Mutations in a minibinder against Xaa-Pro aminopeptidase

The binder covers a surface of Xaa-Pro aminopeptidase from Pseudomonadota that spans strands, loops and helices, with hydrophobic patches lying among charged residues. It is a minibinder of 92 residues and meets the target mainly through its strands. All structures and effects are computed rather than measured, each effect coming from a comparison of modelled interfaces.

Target sequence: MYRAKFNTLVLKGHIRLATCRFPEGTTGSQLDVLARYALWQAGLDFDHGTGHGVGSYLSVHEGPQRISKSLNNVALKPGMIISIEPGYYKEGAYGIRIENLVLVTDLEMIEMGEHPMMGFEILTLAPIDLNLVVPSLLSEDEFAWLNSYHKRVFDEIGPALDEEARCWLADVTRSKAKALDSKISVPLH

Starting binder sequence: GTKISAIDRPNPKNPDYRVMIRIIKRPGGPHVANVFLKDEDLREFVVAVIVKDPKGEVQVAPIVSYITVPGKPPPTADDVDIEAAAEEFLAA

Structure prediction before any mutation:
């Protein structure tokens, strides 16, 4: 029971960071709190960085960019690749980590906006375990994101799979409705 | 438009899993390979992402994105030959 709740809080942090927009000059230290916010509201945290630059195939050195509580002078720049991997670890019981690799996008003007903004494009196409998601803890926007992410996973991967694997993928990426009175009920009184 | 392909093959490094490589080639963007290990129950575990940017630079990110299940640790990038996966991706 608590495992699914805490996984959902980690997912909320993952979504909040993965969907944020930020201006030129922003560092990962300035964004780190977005990944922790839902956990902090529940009195929880994780004892590692939220994300780090990736290593070259021909080298094991990570890039200088990171997303963490520690101060970092490296601004996030378009084209940088970085992980988003918030987690939660209950000593002696289990550990949770939801990790995606993201690309920092080009600066773009947002409609009605006054400053160009960067964001992230997710490069990882792995299903999120729907059995560990508590839908009532997700906002409407977070729920829409989850369904959109899974649709992207199915649409981009599914055509390359044989029928058996495609059926499995369809099942694990199926659209979830946020039904307050059908699957996860809140008493209406 | 975006081109998608997949490789599904045995895993010499750890026979408990098959190697699944899912390749996405976006026009004008990075080409990406998601490396999964698939067990006999068809559960898939993403263990790495390999990215080729438009300049041709290749980067590898080991991935851990699961809840640890008691009794059997999930596989990691150490359970697959990443160099072989990268070569297959680049040849695709």

The starting binder serves as the first running best. Mutations are always in the binder, and target residues are identified as such.

With V49F and T68E, predicted binding deteriorates. V49, on strand 4, rests against target L101 and T124, while loop residue T68 shares a backbone hydrogen bond with target G95. The mutant cannot be placed reliably, so crowding by the phenylalanine is only one possible cause.

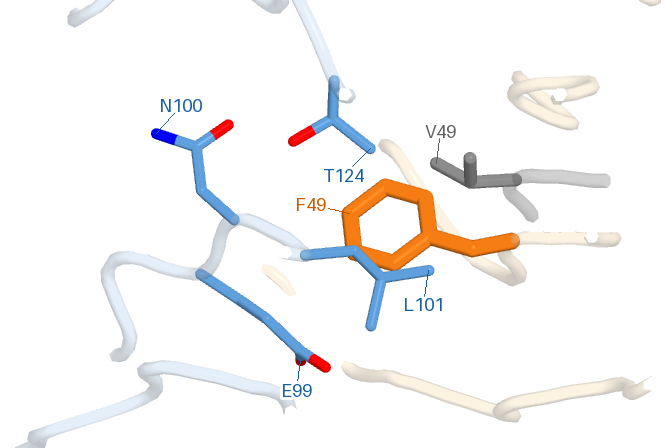
V49F beside target E99, N100, L101 and T124, with the old side chain gray, the new one orange and target residues blue. Throughout, dashed lines are the polar contacts of just the one model drawn; the text goes by what most predictions agree on, which may be fewer bonds.

The expected effect of I24D and V49H on binding is strongly unfavorable. I24, on strand 2, lies against target L125 and I157. No dependable complex emerges, but both mutations put polar groups at largely hydrophobic contacts, where shedding water is probably costly.

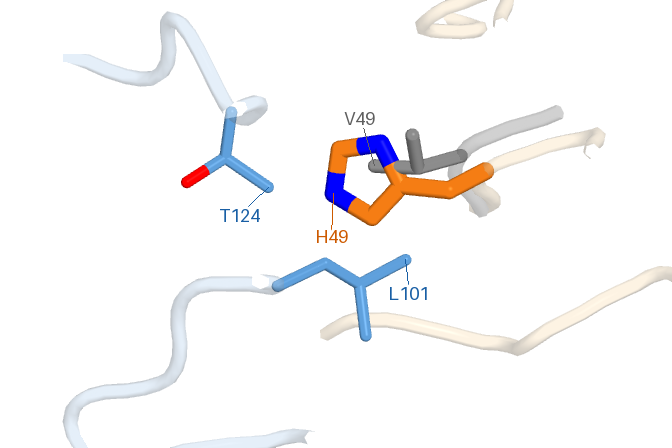
V49H beside target L101 and T124.

Against the running best, E83Q with A86L is predicted to be about equivalent. Both helix positions lose their contact with target Y57, and binder V60 loses its backbone bond to target G55, while binder V46 and S65 gain contacts elsewhere. The helix contacts appear dispensable, and neither mutation is kept.

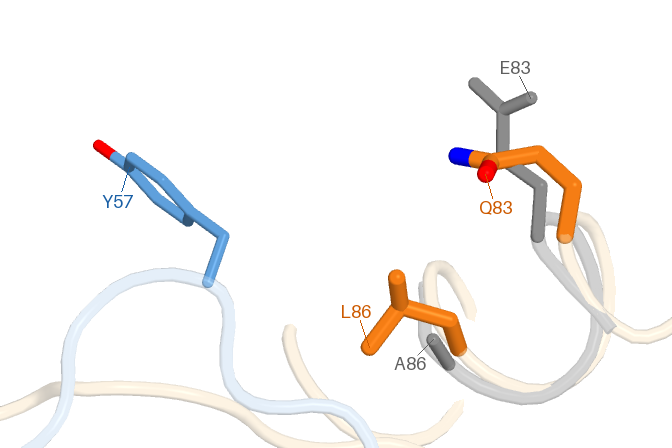
E83Q and A86L with target Y57.

After P62I and I67W, modelled binding weakens. P62, on strand 5, only grazes target E99, while loop residue I67 sits among target R3, N7, I96 and L132. The mutant's placement is uncertain, so either the loss of proline's rigidity or the bulk of tryptophan could be responsible.

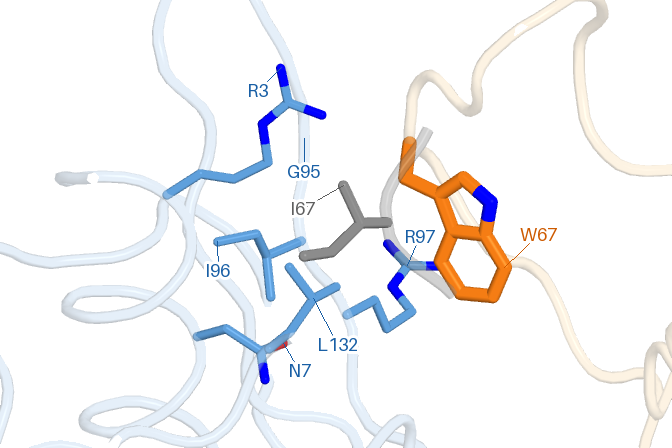
I67W, overlaid on the earlier design's pose, near target R3, N7, I96 and L132.

V51F and E83Y have an unfavorable computed effect on binding. The original residues, on strand 4 and the helix, touch target I81 and Y57, respectively. The aromatic replacements may need more room than is available, although the mutant's position is too uncertain to show this.

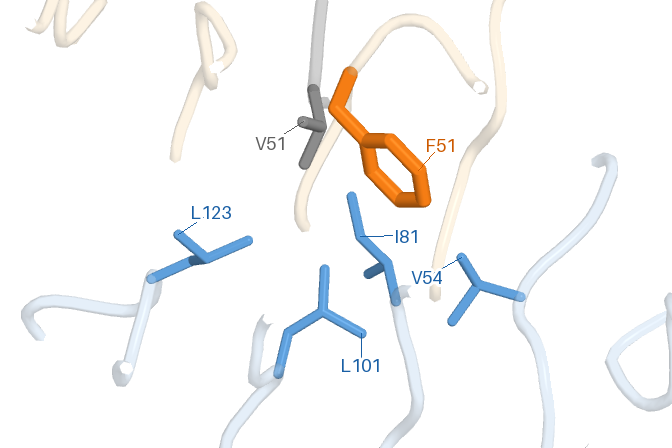
V51F among target V54, I81, L101 and L123.

R26G with E87K is predicted to bind worse than the running best. Loop residue R26 forms salt bridges with target E121 and E156, whereas E87, on the helix, has no lasting contact. Glycine cannot make those bridges, which is a plausible cause, though there is no trustworthy complex to confirm it.

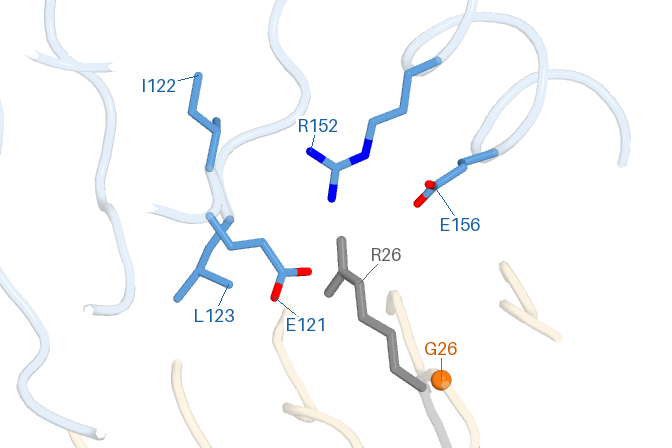
R26G, overlaid on the earlier design's pose, near target E121, R152 and E156.

Following V46L and V60I, expected binding deteriorates sharply. V46, on strand 4, meets target A126, and V60, on strand 5, lies against target Y57 while bonding to the backbone of target G55. The mutant finds no clear position, and such small additions may disturb a close fit at either site.

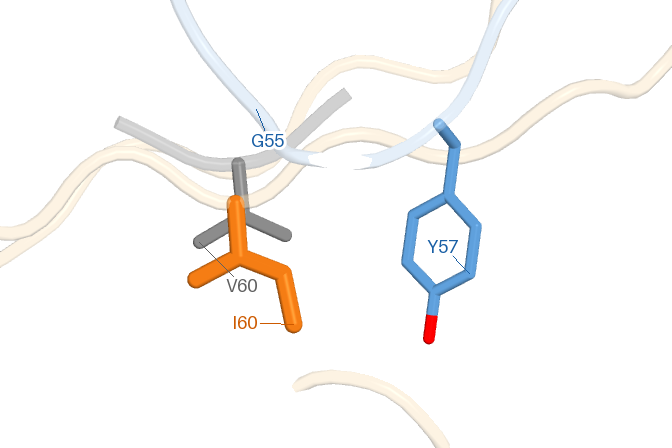
V60I beside target G55 and Y57.

For L42G with Q59R, the predicted effect on binding is strongly favorable, and this mutant becomes the running best. On strand 4, L42 had pressed against acidic target E164, whereas glycine only brushes target W168. On strand 5, R59 keeps the contact with target V54 and extends it to target G55. Removing a mismatched leucine or covering more of the target loop could each help, and their shares cannot be separated.

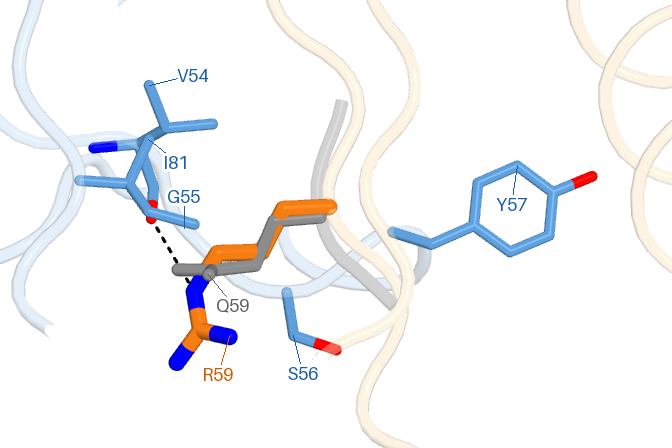
Q59R alongside target V54, G55, S56, Y57 and I81.

V60M with T68W is modelled as roughly equivalent to the running best and is not kept. Methionine rests on target Y57 as valine did. Tryptophan preserves the backbone pairing with target G95 and exchanges threonine's side-chain hydrogen bond for packing, so the main contacts survive.

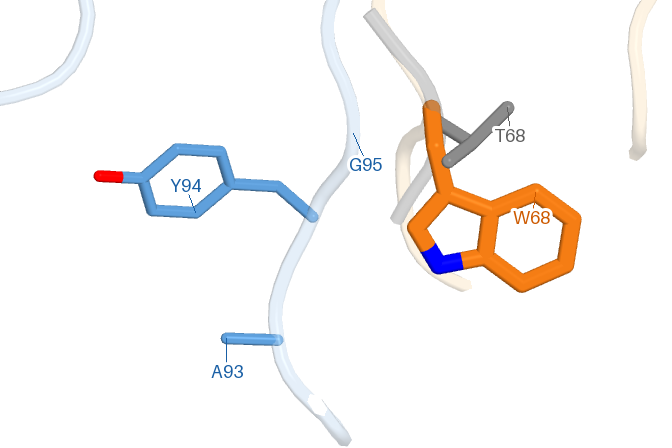
T68W beside target A93, Y94 and G95.

With I24K and V60F, computed binding declines. K24 gives up packing against target L125 for a salt bridge with target E156, and binder I4 and A6 lose their contacts with target E156 and A160. F60 stays on target Y57 and regains the backbone bond to target G55. The new polar contacts may not repay the lost packing.

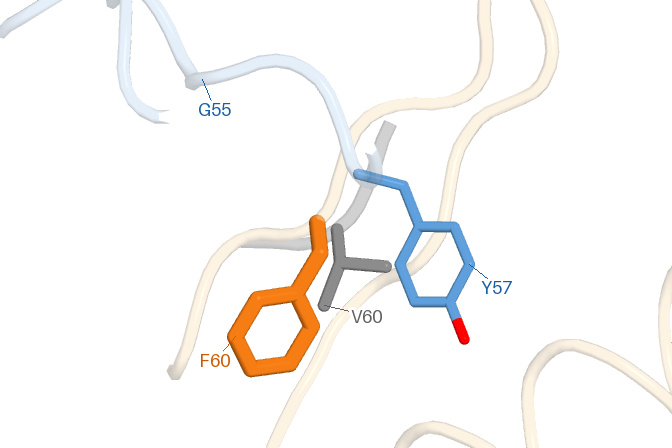
V60F next to target G55 and Y57.

The modelled effect of R26K and P30I on binding is unfavorable. Both loop residues keep their partners, with K26 bridging to target E121 and I30 touching target L103. Elsewhere, A6 leaves target A160 and E57 meets target S56. These small shifts do not explain the decline.

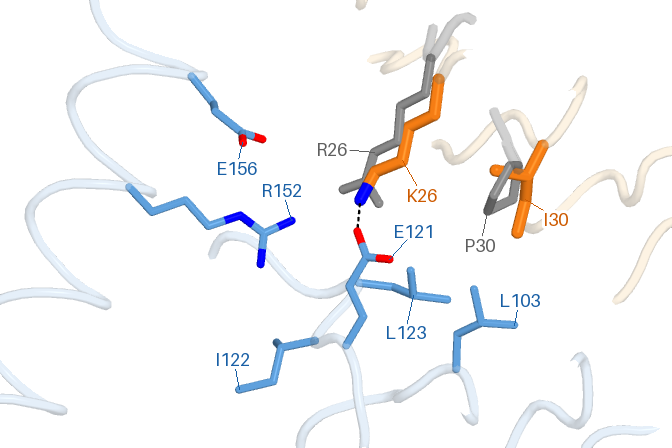
R26K and P30I with target L103, E121, R152 and E156.

R22V with Y66N is predicted to bind far better than the running best and replaces it. On strand 2, V22 keeps the contact with target I157 without bringing a charge to that hydrophobic patch. M20 takes over the contact with target L161, F36 reaches target I157, and K38 forms a salt bridge with target D162. In the loop, Y66 had bonded only through its backbone to target R97, whereas N66 hydrogen bonds to target N7 and the backbones of target R97 and D129. Binder V64 and S65 lose contacts, and either mutation may account for the net gain.

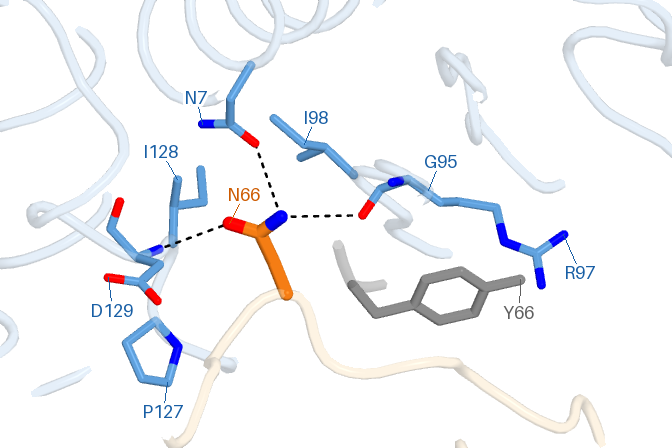
Y66N among target N7, R97, P127 and D129.

After E57R and I67A, predicted binding falls steeply. E57, on strand 5, had hydrogen bonded to target S56, and I67 in the running best lies against target P127, D129 and W168. Neither replacement holds a steady contact, and the salt bridge from K38 to target D162 disappears. Alanine is probably too short to fill the site, though the charge reversal may also contribute.

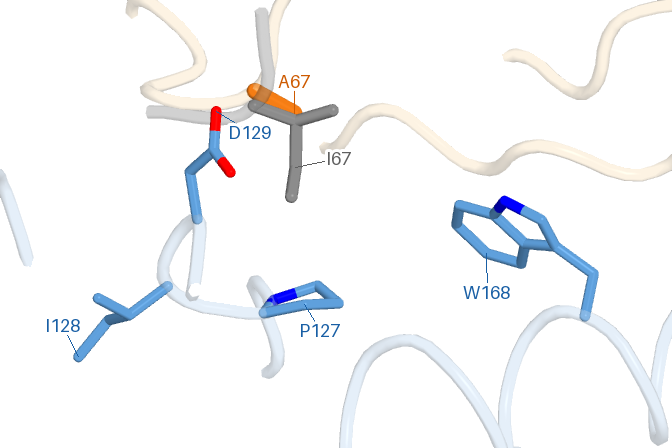
I67A near target P127, I128, D129 and W168.

I63S and N66L have a strongly unfavorable expected effect on binding. Serine retains little of isoleucine's packing against target E99, and leucine makes none of asparagine's hydrogen bonds. V64 also loses its backbone bond to target E99, suggesting that the binder loop loosens.

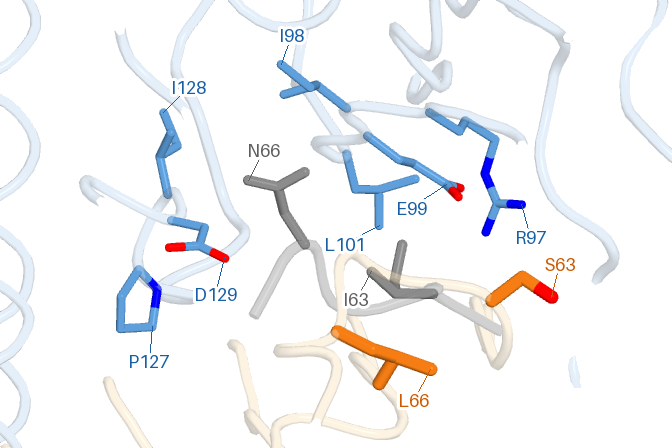
N66L and I63S with target R97, E99, L101 and D129.

Relative to the running best, G42Y with V51R is computed to bind far worse. G42 lies just at the edge of target E164, A165 and W168, and V51 rests on target I81. The complex cannot be modelled with confidence, but tyrosine may crowd the target helix, and arginine brings a charge to a hydrophobic contact.

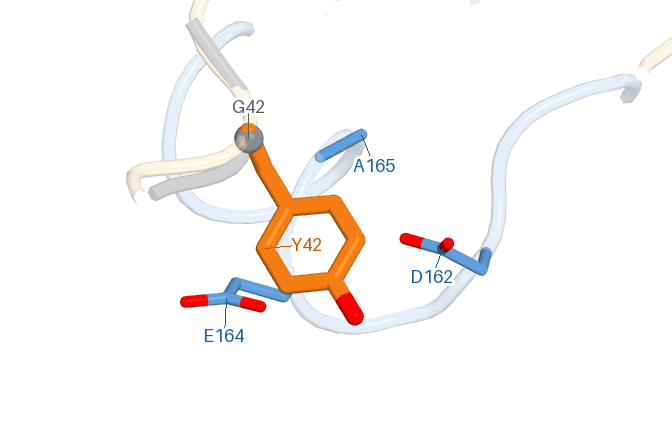
G42Y, overlaid on the earlier design's pose, near target D162, E164 and A165.

With A61I and N66H, modelled binding deteriorates greatly. I61, on strand 5, keeps alanine's contacts with target V54 and L101. H66 merely grazes target R97, losing asparagine's hydrogen bonds, and V64 again loses its bond to target E99. The resemblance to N66L points toward position 66, although neither mutant isolates it.

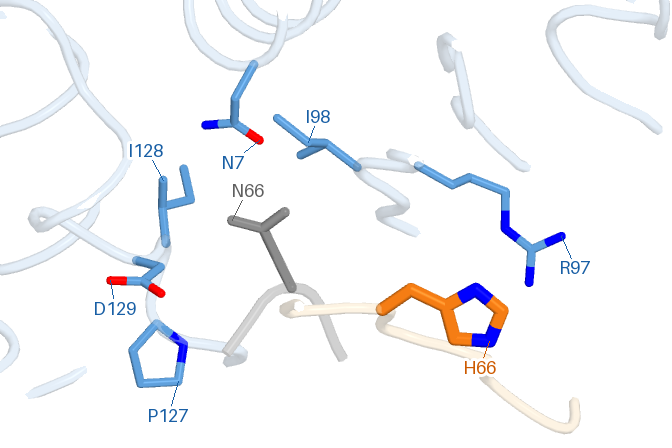
N66H among target N7, R97, P127 and D129.

The predicted effect of M20V and E44L on binding is favorable, and both are carried forward. On strand 4, L44 keeps glutamate's contacts with target L161 and W168 and adds target A165, a nonpolar patch that probably suits leucine better. V20, on strand 2, largely withdraws from target L161. A6 returns to target A160 and R26 bridges to target E156, while N66 loses its bond to target N7.

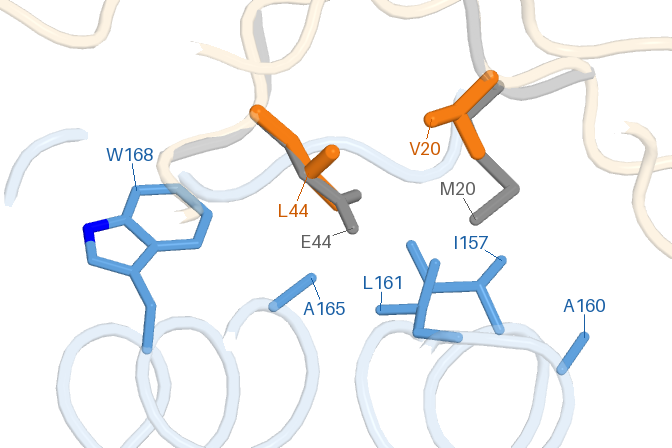
E44L and M20V with target I157, A160, L161, A165 and W168.

E57Q with V60Q is expected to bind far worse than the running best. E57 by now only skims target S56, while V60 still lies on target Y57. No reliable arrangement is found for the mutant, but polar glutamine may be a poor partner for that aromatic ring.

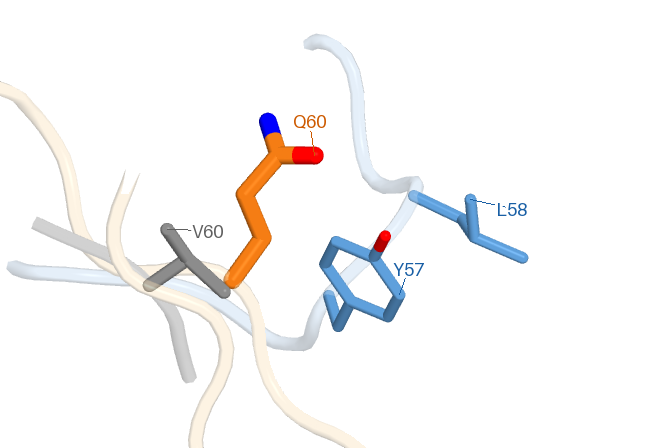
V60Q, overlaid on the earlier design's pose, beside target Y57 and L58.

The overall best design carries M20V, R22V, L42G, E44L, Q59R and Y66N. It is predicted to bind far better than the starting binder, and its interface is modelled with confidence.

Final binder sequence: GTKISAIDRPNPKNPDYRVVIVIIKRPGGPHVANVFLKDEDGRLFVVAVIVKDPKGEVRVAPIVSNITVPGKPPPTADDVDIEAAAEEFLAA

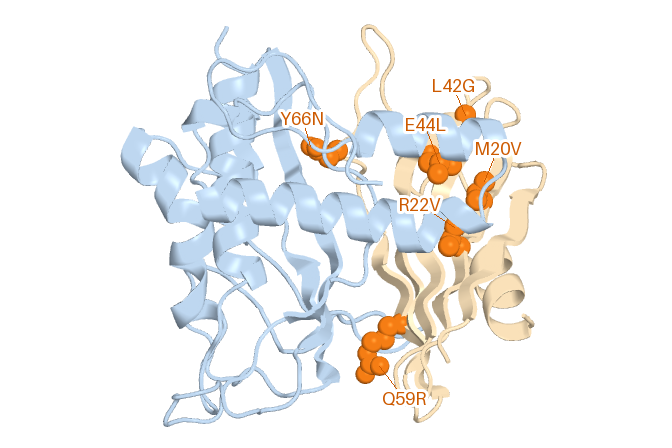
The whole final complex, with the target pale blue, the binder pale orange and side chains that differ from the start as orange spheres.

Against this target, the predictions favor nonpolar side chains along the binder's strands. V22, I24 and F36 cover target I157, L125 and A126, and L44 covers target L161, A165 and W168. Compact valines at 46, 49 and 51 meet target A126, T124, L101 and I81. Glycine is preferred at 42, and valine or methionine at 60 suits target Y57. In the loop, the models favor isoleucines at 63 and 67.

The favored polar contacts are hydrogen bonds from N34, R59 and N66 to the target backbone, and salt bridges from R26 to target E121 and E156 and from K38 to target D162. The predictions disfavor charge at 24, bulky residues at 42, 49 and 51, shortening 63 or 67, and replacing R26 or N66. Because every mutant carries a pair of mutations, each of these single-position preferences remains an inference.